# Mutations in a minibinder against an Actinomycetes NifU family protein

The target was a NifU family protein from Actinomycetes.

Target sequence: MTLHEDLPARGLDRAFADVRTMLERDGFGADWDLDDNGGVHFRVIATVSACHECLVPEPVMMAILADALVGTGYEVASVALPGETGASEQT

Starting binder sequence: GPLNRIPTEEEVKISIFAYLRKNGLPYSPEDDEHREMRRRILFLFMEAFKEVRLELGPGVSDYDPKGYHLILEKALKRLVKKVRELEKALQ

All structures and binding changes described here were predicted by computation, and none was observed experimentally.

## Round 1: R53Y

R53Y pushed predicted binding sharply downward from the starting design, which served as the first parent. Arg53, on binder helix 2, had hydrogen-bonded to the backbone of target Glu53 and Leu55. The mutant could not be placed reliably on the target, possibly because tyrosine lacks the flexible reach and multiple hydrogen-bond donors of arginine.

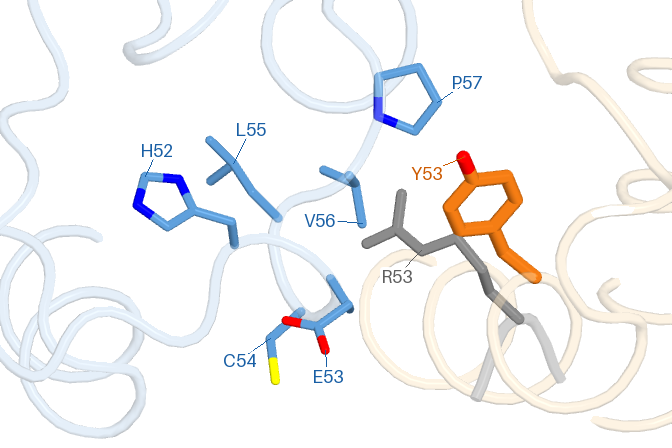
R53Y, with the old side chain in gray, the new one in orange, and target residues His52 through Pro57 in blue. Each close-up shows one of several predicted models, with close polar atoms joined by dashes; some don't hold up in repeat predictions, and the text doesn't count them.

## Round 2: L42N

Carrying L42N, the binder formed a modelled interaction far weaker than that of the parent. Leu42, on binder helix 2, had rested against Asp67 in a target helix, whereas the asparagine variant had no dependable binding mode. Although that neighbor is charged, the position appeared to call for nonpolar packing, which an amide supplies poorly.

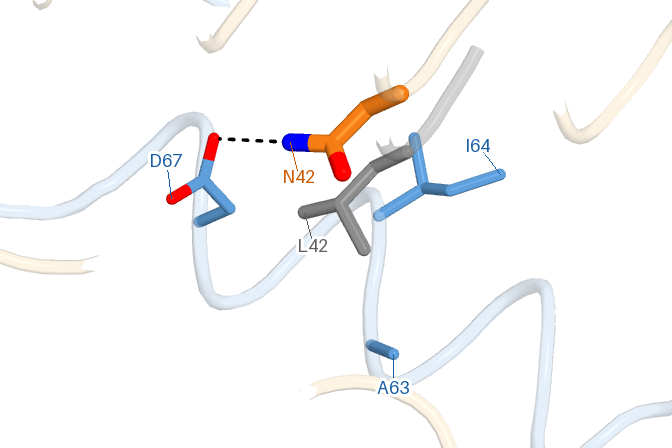
L42N beside target Ala63, Ile64 and Asp67.

## Round 3: K50M

With K50M, predicted binding deteriorated greatly versus the parent. Lys50, on binder helix 2, had formed a salt bridge with target Asp26 and touched target Cys54, while lying near the like charge of target Arg25. No trustworthy complex emerged with the uncharged methionine, suggesting that the salt bridge was worth more than any relief from repulsion.

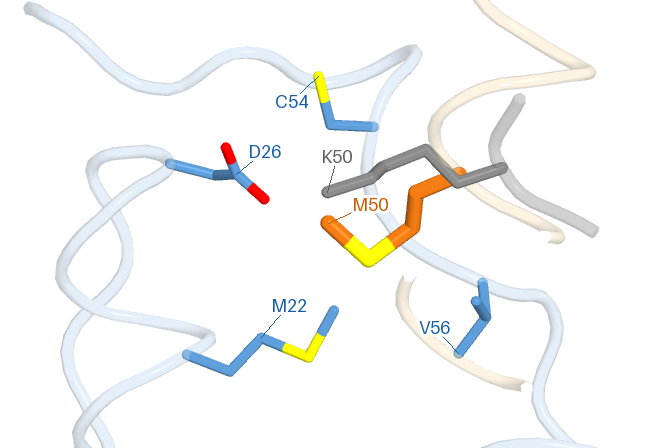
K50M with target Met22, Asp26, Cys54 and Val56.

## Round 4: L42A

L42A drove computed binding steeply downward. The binder leucine that had lain against target Asp67 was cut back to a methyl group, and the binder's placement became uncertain. Together with L42N, this implied that position 42 needed both bulk and hydrophobicity.

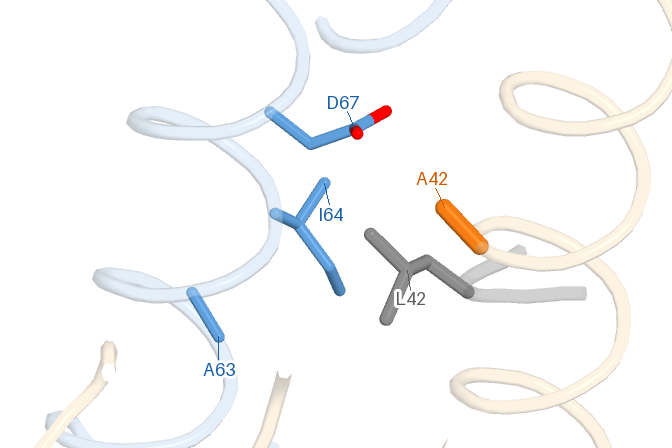
L42A near target Ala63, Ile64 and Asp67.

## Round 5: F45W

The binder bearing F45W was predicted to engage the target far more weakly than the parent did. Phe45, on binder helix 2, had packed against target Val60, but the tryptophan variant gave no well-defined complex. The larger indole may not have fitted a space suited to a phenyl ring.

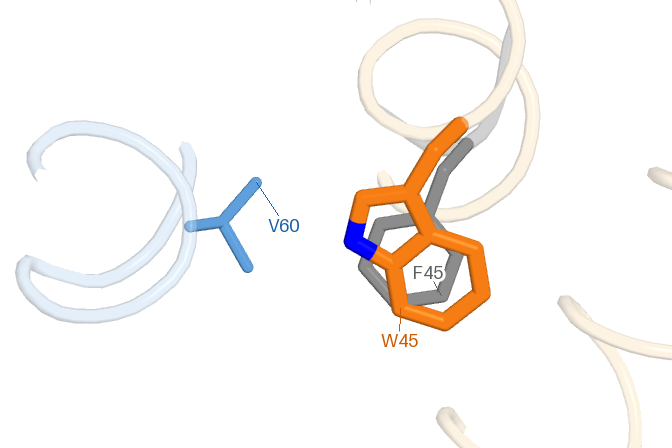
F45W and target Val60.

## Round 6: P7Y

With P7Y, predicted binding held about steady. Proline and tyrosine alike only grazed target Pro59 from this binder loop. New packing appeared elsewhere, joining binder Val12, Glu47 and Leu54 to target Pro59, Met22 and Cys54, respectively, but it brought no clear advantage. The starting design remained the parent.

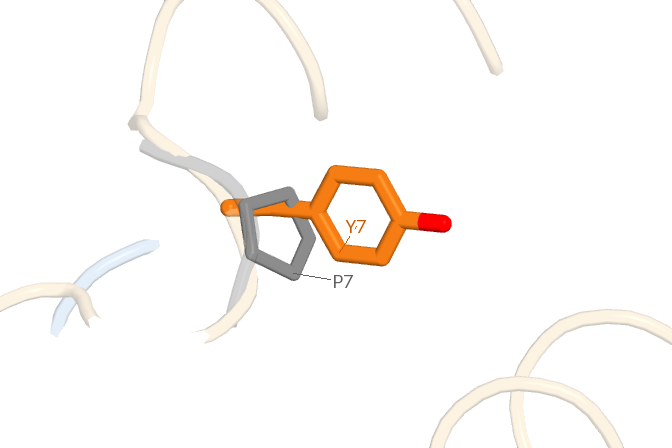
P7Y, with no target residue near enough to be drawn.

## Round 7: D62P

D62P pushed predicted binding strongly upward. In this binder loop, proline lay against target Pro57 as aspartate had, while binder Tyr63 gained contact with that same residue and binder Leu54 with target Cys54. Proline restricts the backbone and offers a nonpolar ring, so it may have steadied the loop while removing a charge from a hydrophobic contact. This variant became the parent.

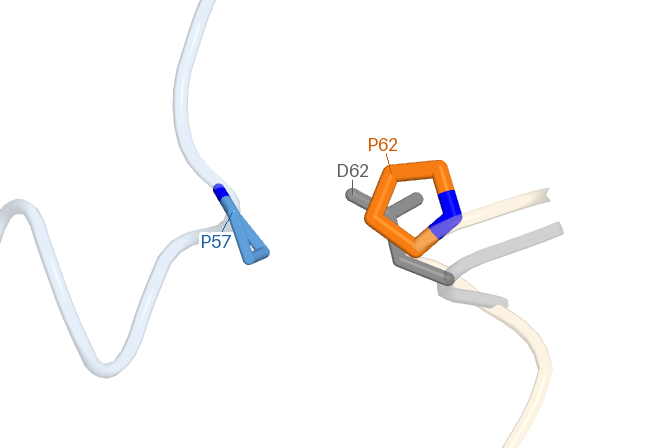
D62P beside target Pro57.

## Round 8: F43V

Carrying F43V, the binder formed a much weaker computed interaction than the parent. From binder helix 2, Phe43 had spanned target Asp18, Val19, Met22 and Ile64, whereas valine reached only Met22. A hydrogen bond from binder Arg35 to the backbone of target Val70 also disappeared. Valine was probably too small to cover this largely nonpolar patch between target helices.

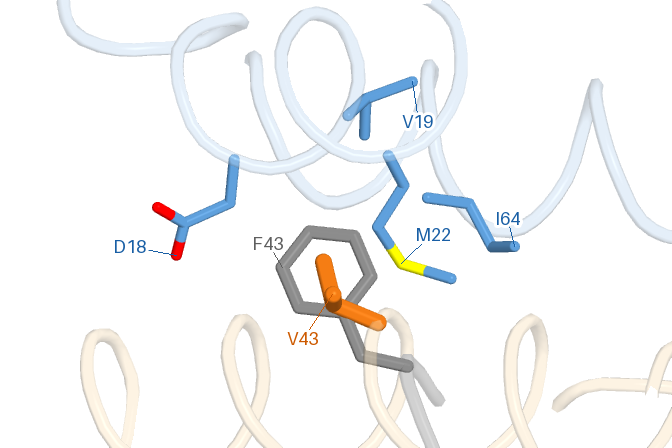
F43V with target Asp18, Val19, Met22 and Ile64.

## Round 9: E9A

With E9A, predicted binding improved over the parent. Glu9, on binder helix 1, had touched target Met62 and Ala63 in the parent. Alanine kept those contacts and also met target Pro59, and binder Lys13 gained a salt bridge with target Asp67. A small, uncharged side chain plausibly sat more comfortably on this hydrophobic surface than a carboxylate. The parent was now E9A+D62P.

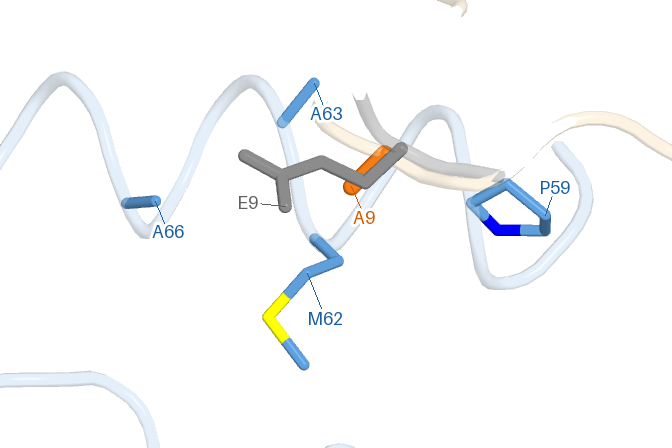
E9A near target Pro59, Met62, Ala63 and Ala66.

## Round 10: T8L

T8L moved computed binding essentially nowhere, and it was not kept. Like the threonine before it, leucine in this binder loop only brushed target Pro59. The added hydrophobic surface presumably lay too far from the target to be buried.

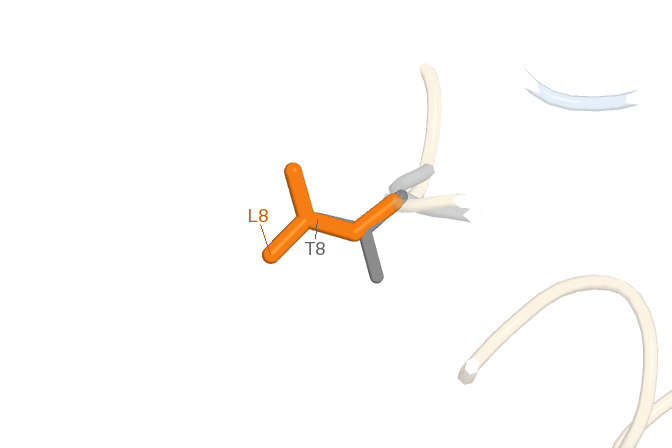
T8L, with no target residue within drawing range.

## Round 11: F49R

With F49R in place, the modelled interaction was weaker than that of the parent. Phe49, on binder helix 2, had covered target Val56, Pro57 and Val60, of which arginine retained only Pro57. Binder Arg53 also lost its hydrogen bonds to the backbone of target Glu53 and Leu55, and binder Pro62 left target Pro57. A charged group seemed ill suited to this nonpolar patch and may have unsettled its neighbors.

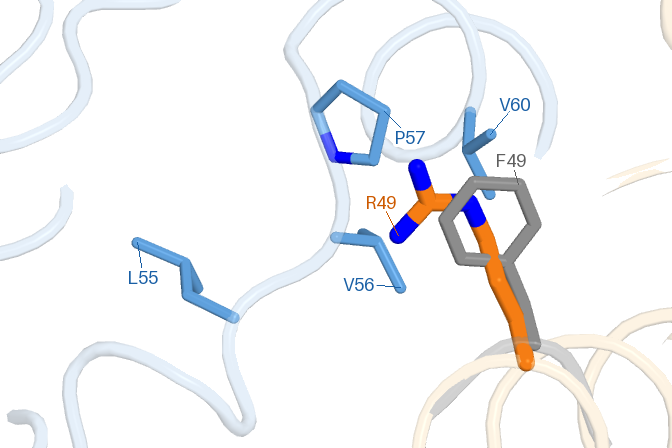
F49R with target Leu55, Val56, Pro57 and Val60.

## Round 12: P65E

After P65E, predicted binding deteriorated versus the parent. Neither proline nor glutamate at this position in binder helix 3 made lasting contact with the target, so the contacts did not explain the result. An effect on the binder's own conformation was one possibility.

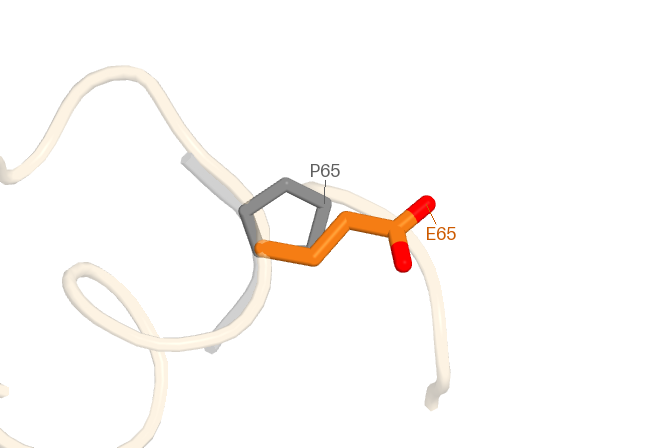
P65E, with no target residue close enough to show.

## Round 13: Y63V

Y63V left expected binding about where it was, and the parent was retained. Tyr63, in a binder loop, had touched target Pro57 and Glu84, whereas valine made no persistent contact. The hydrogen bond from binder Arg53 to the backbone of target Leu55 was also lost, as was the packing of binder Tyr68 against target Val60. Why these losses cost so little was not evident.

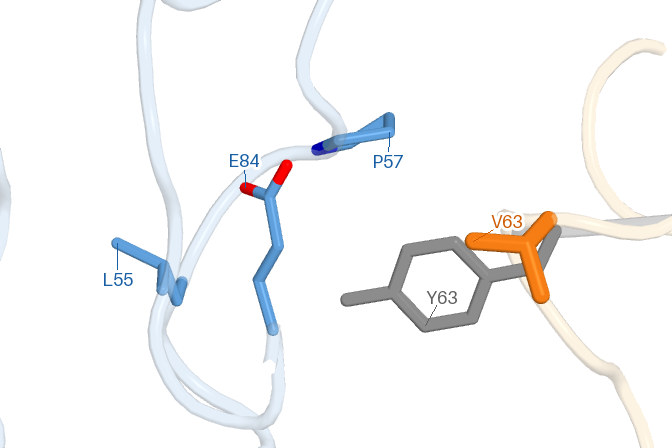
Y63V and target Leu55, Pro57 and Glu84.

## Round 14: Y68F

Carrying Y68F, the binder formed a stronger predicted interaction than the parent. Both rings packed from binder helix 3 against target Pro57 and Val60, so no new contact accounted for the gain. Removing the hydroxyl may have made the ring easier to bury against these nonpolar residues. The mutation was carried forward, making E9A+D62P+Y68F the parent.

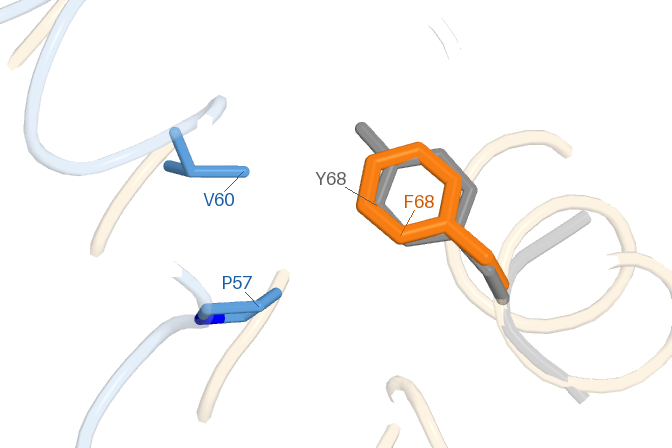
Y68F beside target Pro57 and Val60.

## Round 15: K50W

With K50W, computed binding fell far below that of the parent. Tryptophan on binder helix 2 preserved the contact with target Cys54 but gave up the salt bridge to target Asp26, and binder Arg53 lost its hydrogen bond to the backbone of target Glu53. As with methionine, hydrophobic bulk appeared to be no substitute for the positive charge.

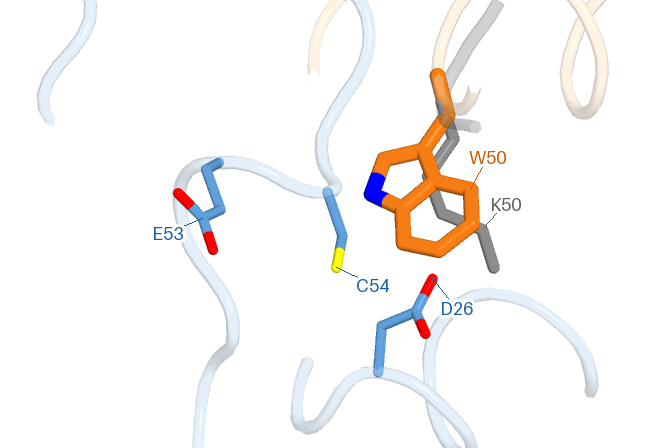
K50W with target Asp26, Glu53 and Cys54.

## Round 16: Y63L

Y63L produced no appreciable shift in predicted binding and was not adopted. The tyrosine in this binder loop had leaned on target Pro57, which leucine scarcely reached. Taken with Y63V, this suggested that the side chain at position 63 contributed little.

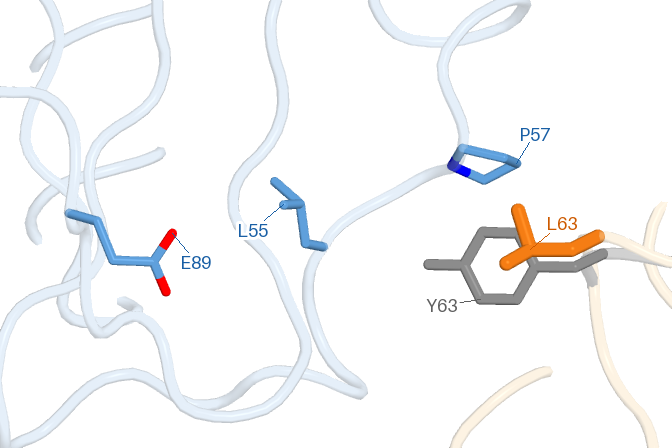
Y63L and target Leu55, Pro57 and Glu89.

## Round 17: F43I

The binder bearing F43I formed a modelled interaction that roughly matched the parent's, and the parent was kept. Isoleucine on binder helix 2 held the phenylalanine's contacts with target Asp18 and Met22 but not those with Val19 and Ile64. Being slightly longer than valine, it may have covered just enough of the patch, although the two substitutions were tested in different parents.

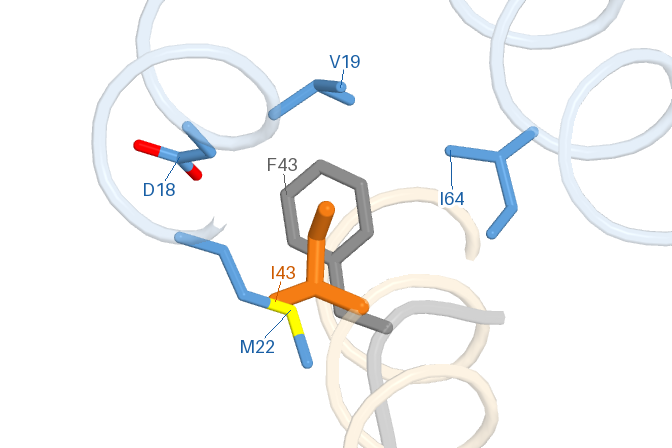
F43I near target Asp18, Val19, Met22 and Ile64.

## Round 18: K50N

With K50N, predicted binding declined relative to the parent. Asparagine on binder helix 2 exchanged the salt bridge to target Asp26 and the packing against target Cys54 for a hydrogen bond to the Cys54 backbone. Binder Phe49 also lost contact with target Val56, and binder Leu54 with target Glu53. The new hydrogen bond may have partly offset the missing charge, since the decline was milder than with methionine or tryptophan.

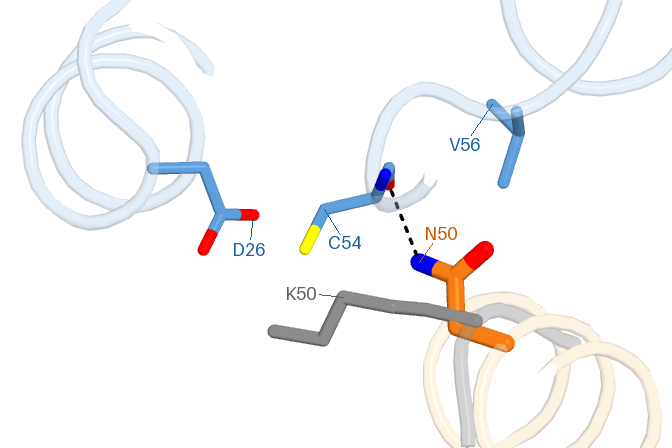
K50N with target Asp26, Cys54 and Val56.

## The best design and what the target favored

The best design overall was E9A+D62P+Y68F. Its predicted binding was far better than that of the starting design, and its interface was modelled with confidence.

Final binder sequence: GPLNRIPTAEEVKISIFAYLRKNGLPYSPEDDEHREMRRRILFLFMEAFKEVRLELGPGVSPYDPKGFHLILEKALKRLVKKVRELEKALQ

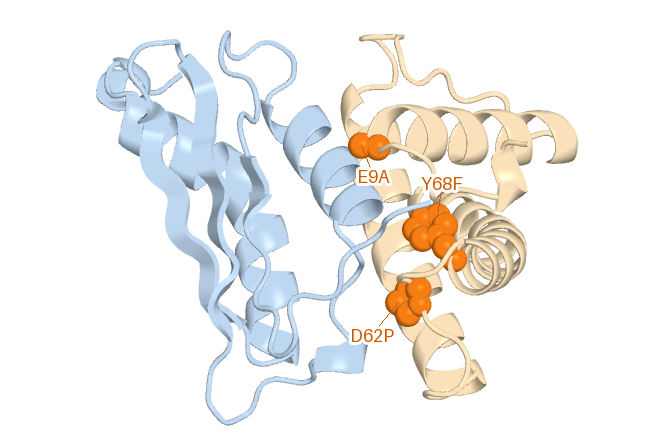
The whole final complex, with the target in pale blue, the binder in pale orange and the side chains changed by E9A+D62P+Y68F as orange spheres.

The predictions favored an interface carried by binder helix 2, with hydrophobic side chains of fitting size at its center. Binder Phe45 and Phe49 together covered target Val56, Pro57 and Val60, and binder Leu42 lay against target Asp67. Binder position 43 needed a sizeable nonpolar residue, phenylalanine or isoleucine, over target Met22. Binder Met46 also sat in this core, but was never varied.

Around the core, the predictions favored positive side chains with specific partners: binder Lys50 for target Asp26, and binder Arg53 for the backbone of target Glu53 and Leu55. Binder Arg38 and Arg39 formed salt bridges with target Asp67 and Asp18, respectively, although their importance went untested. Facing the nonpolar target surface from Pro57 to Ala63, the preferred binder residues lacked polar side-chain groups: alanine at position 9, proline at 62 and phenylalanine at 68.

The predictions argued against a small or polar residue at binder position 42, valine at 43, tryptophan at 45, arginine at 49, an uncharged residue at 50 and tyrosine at 53. They also disfavored glutamate in place of binder Pro65, despite its lack of steady target contact. The substitutions tried at binder loop positions 7, 8 and 63 made little difference to predicted binding.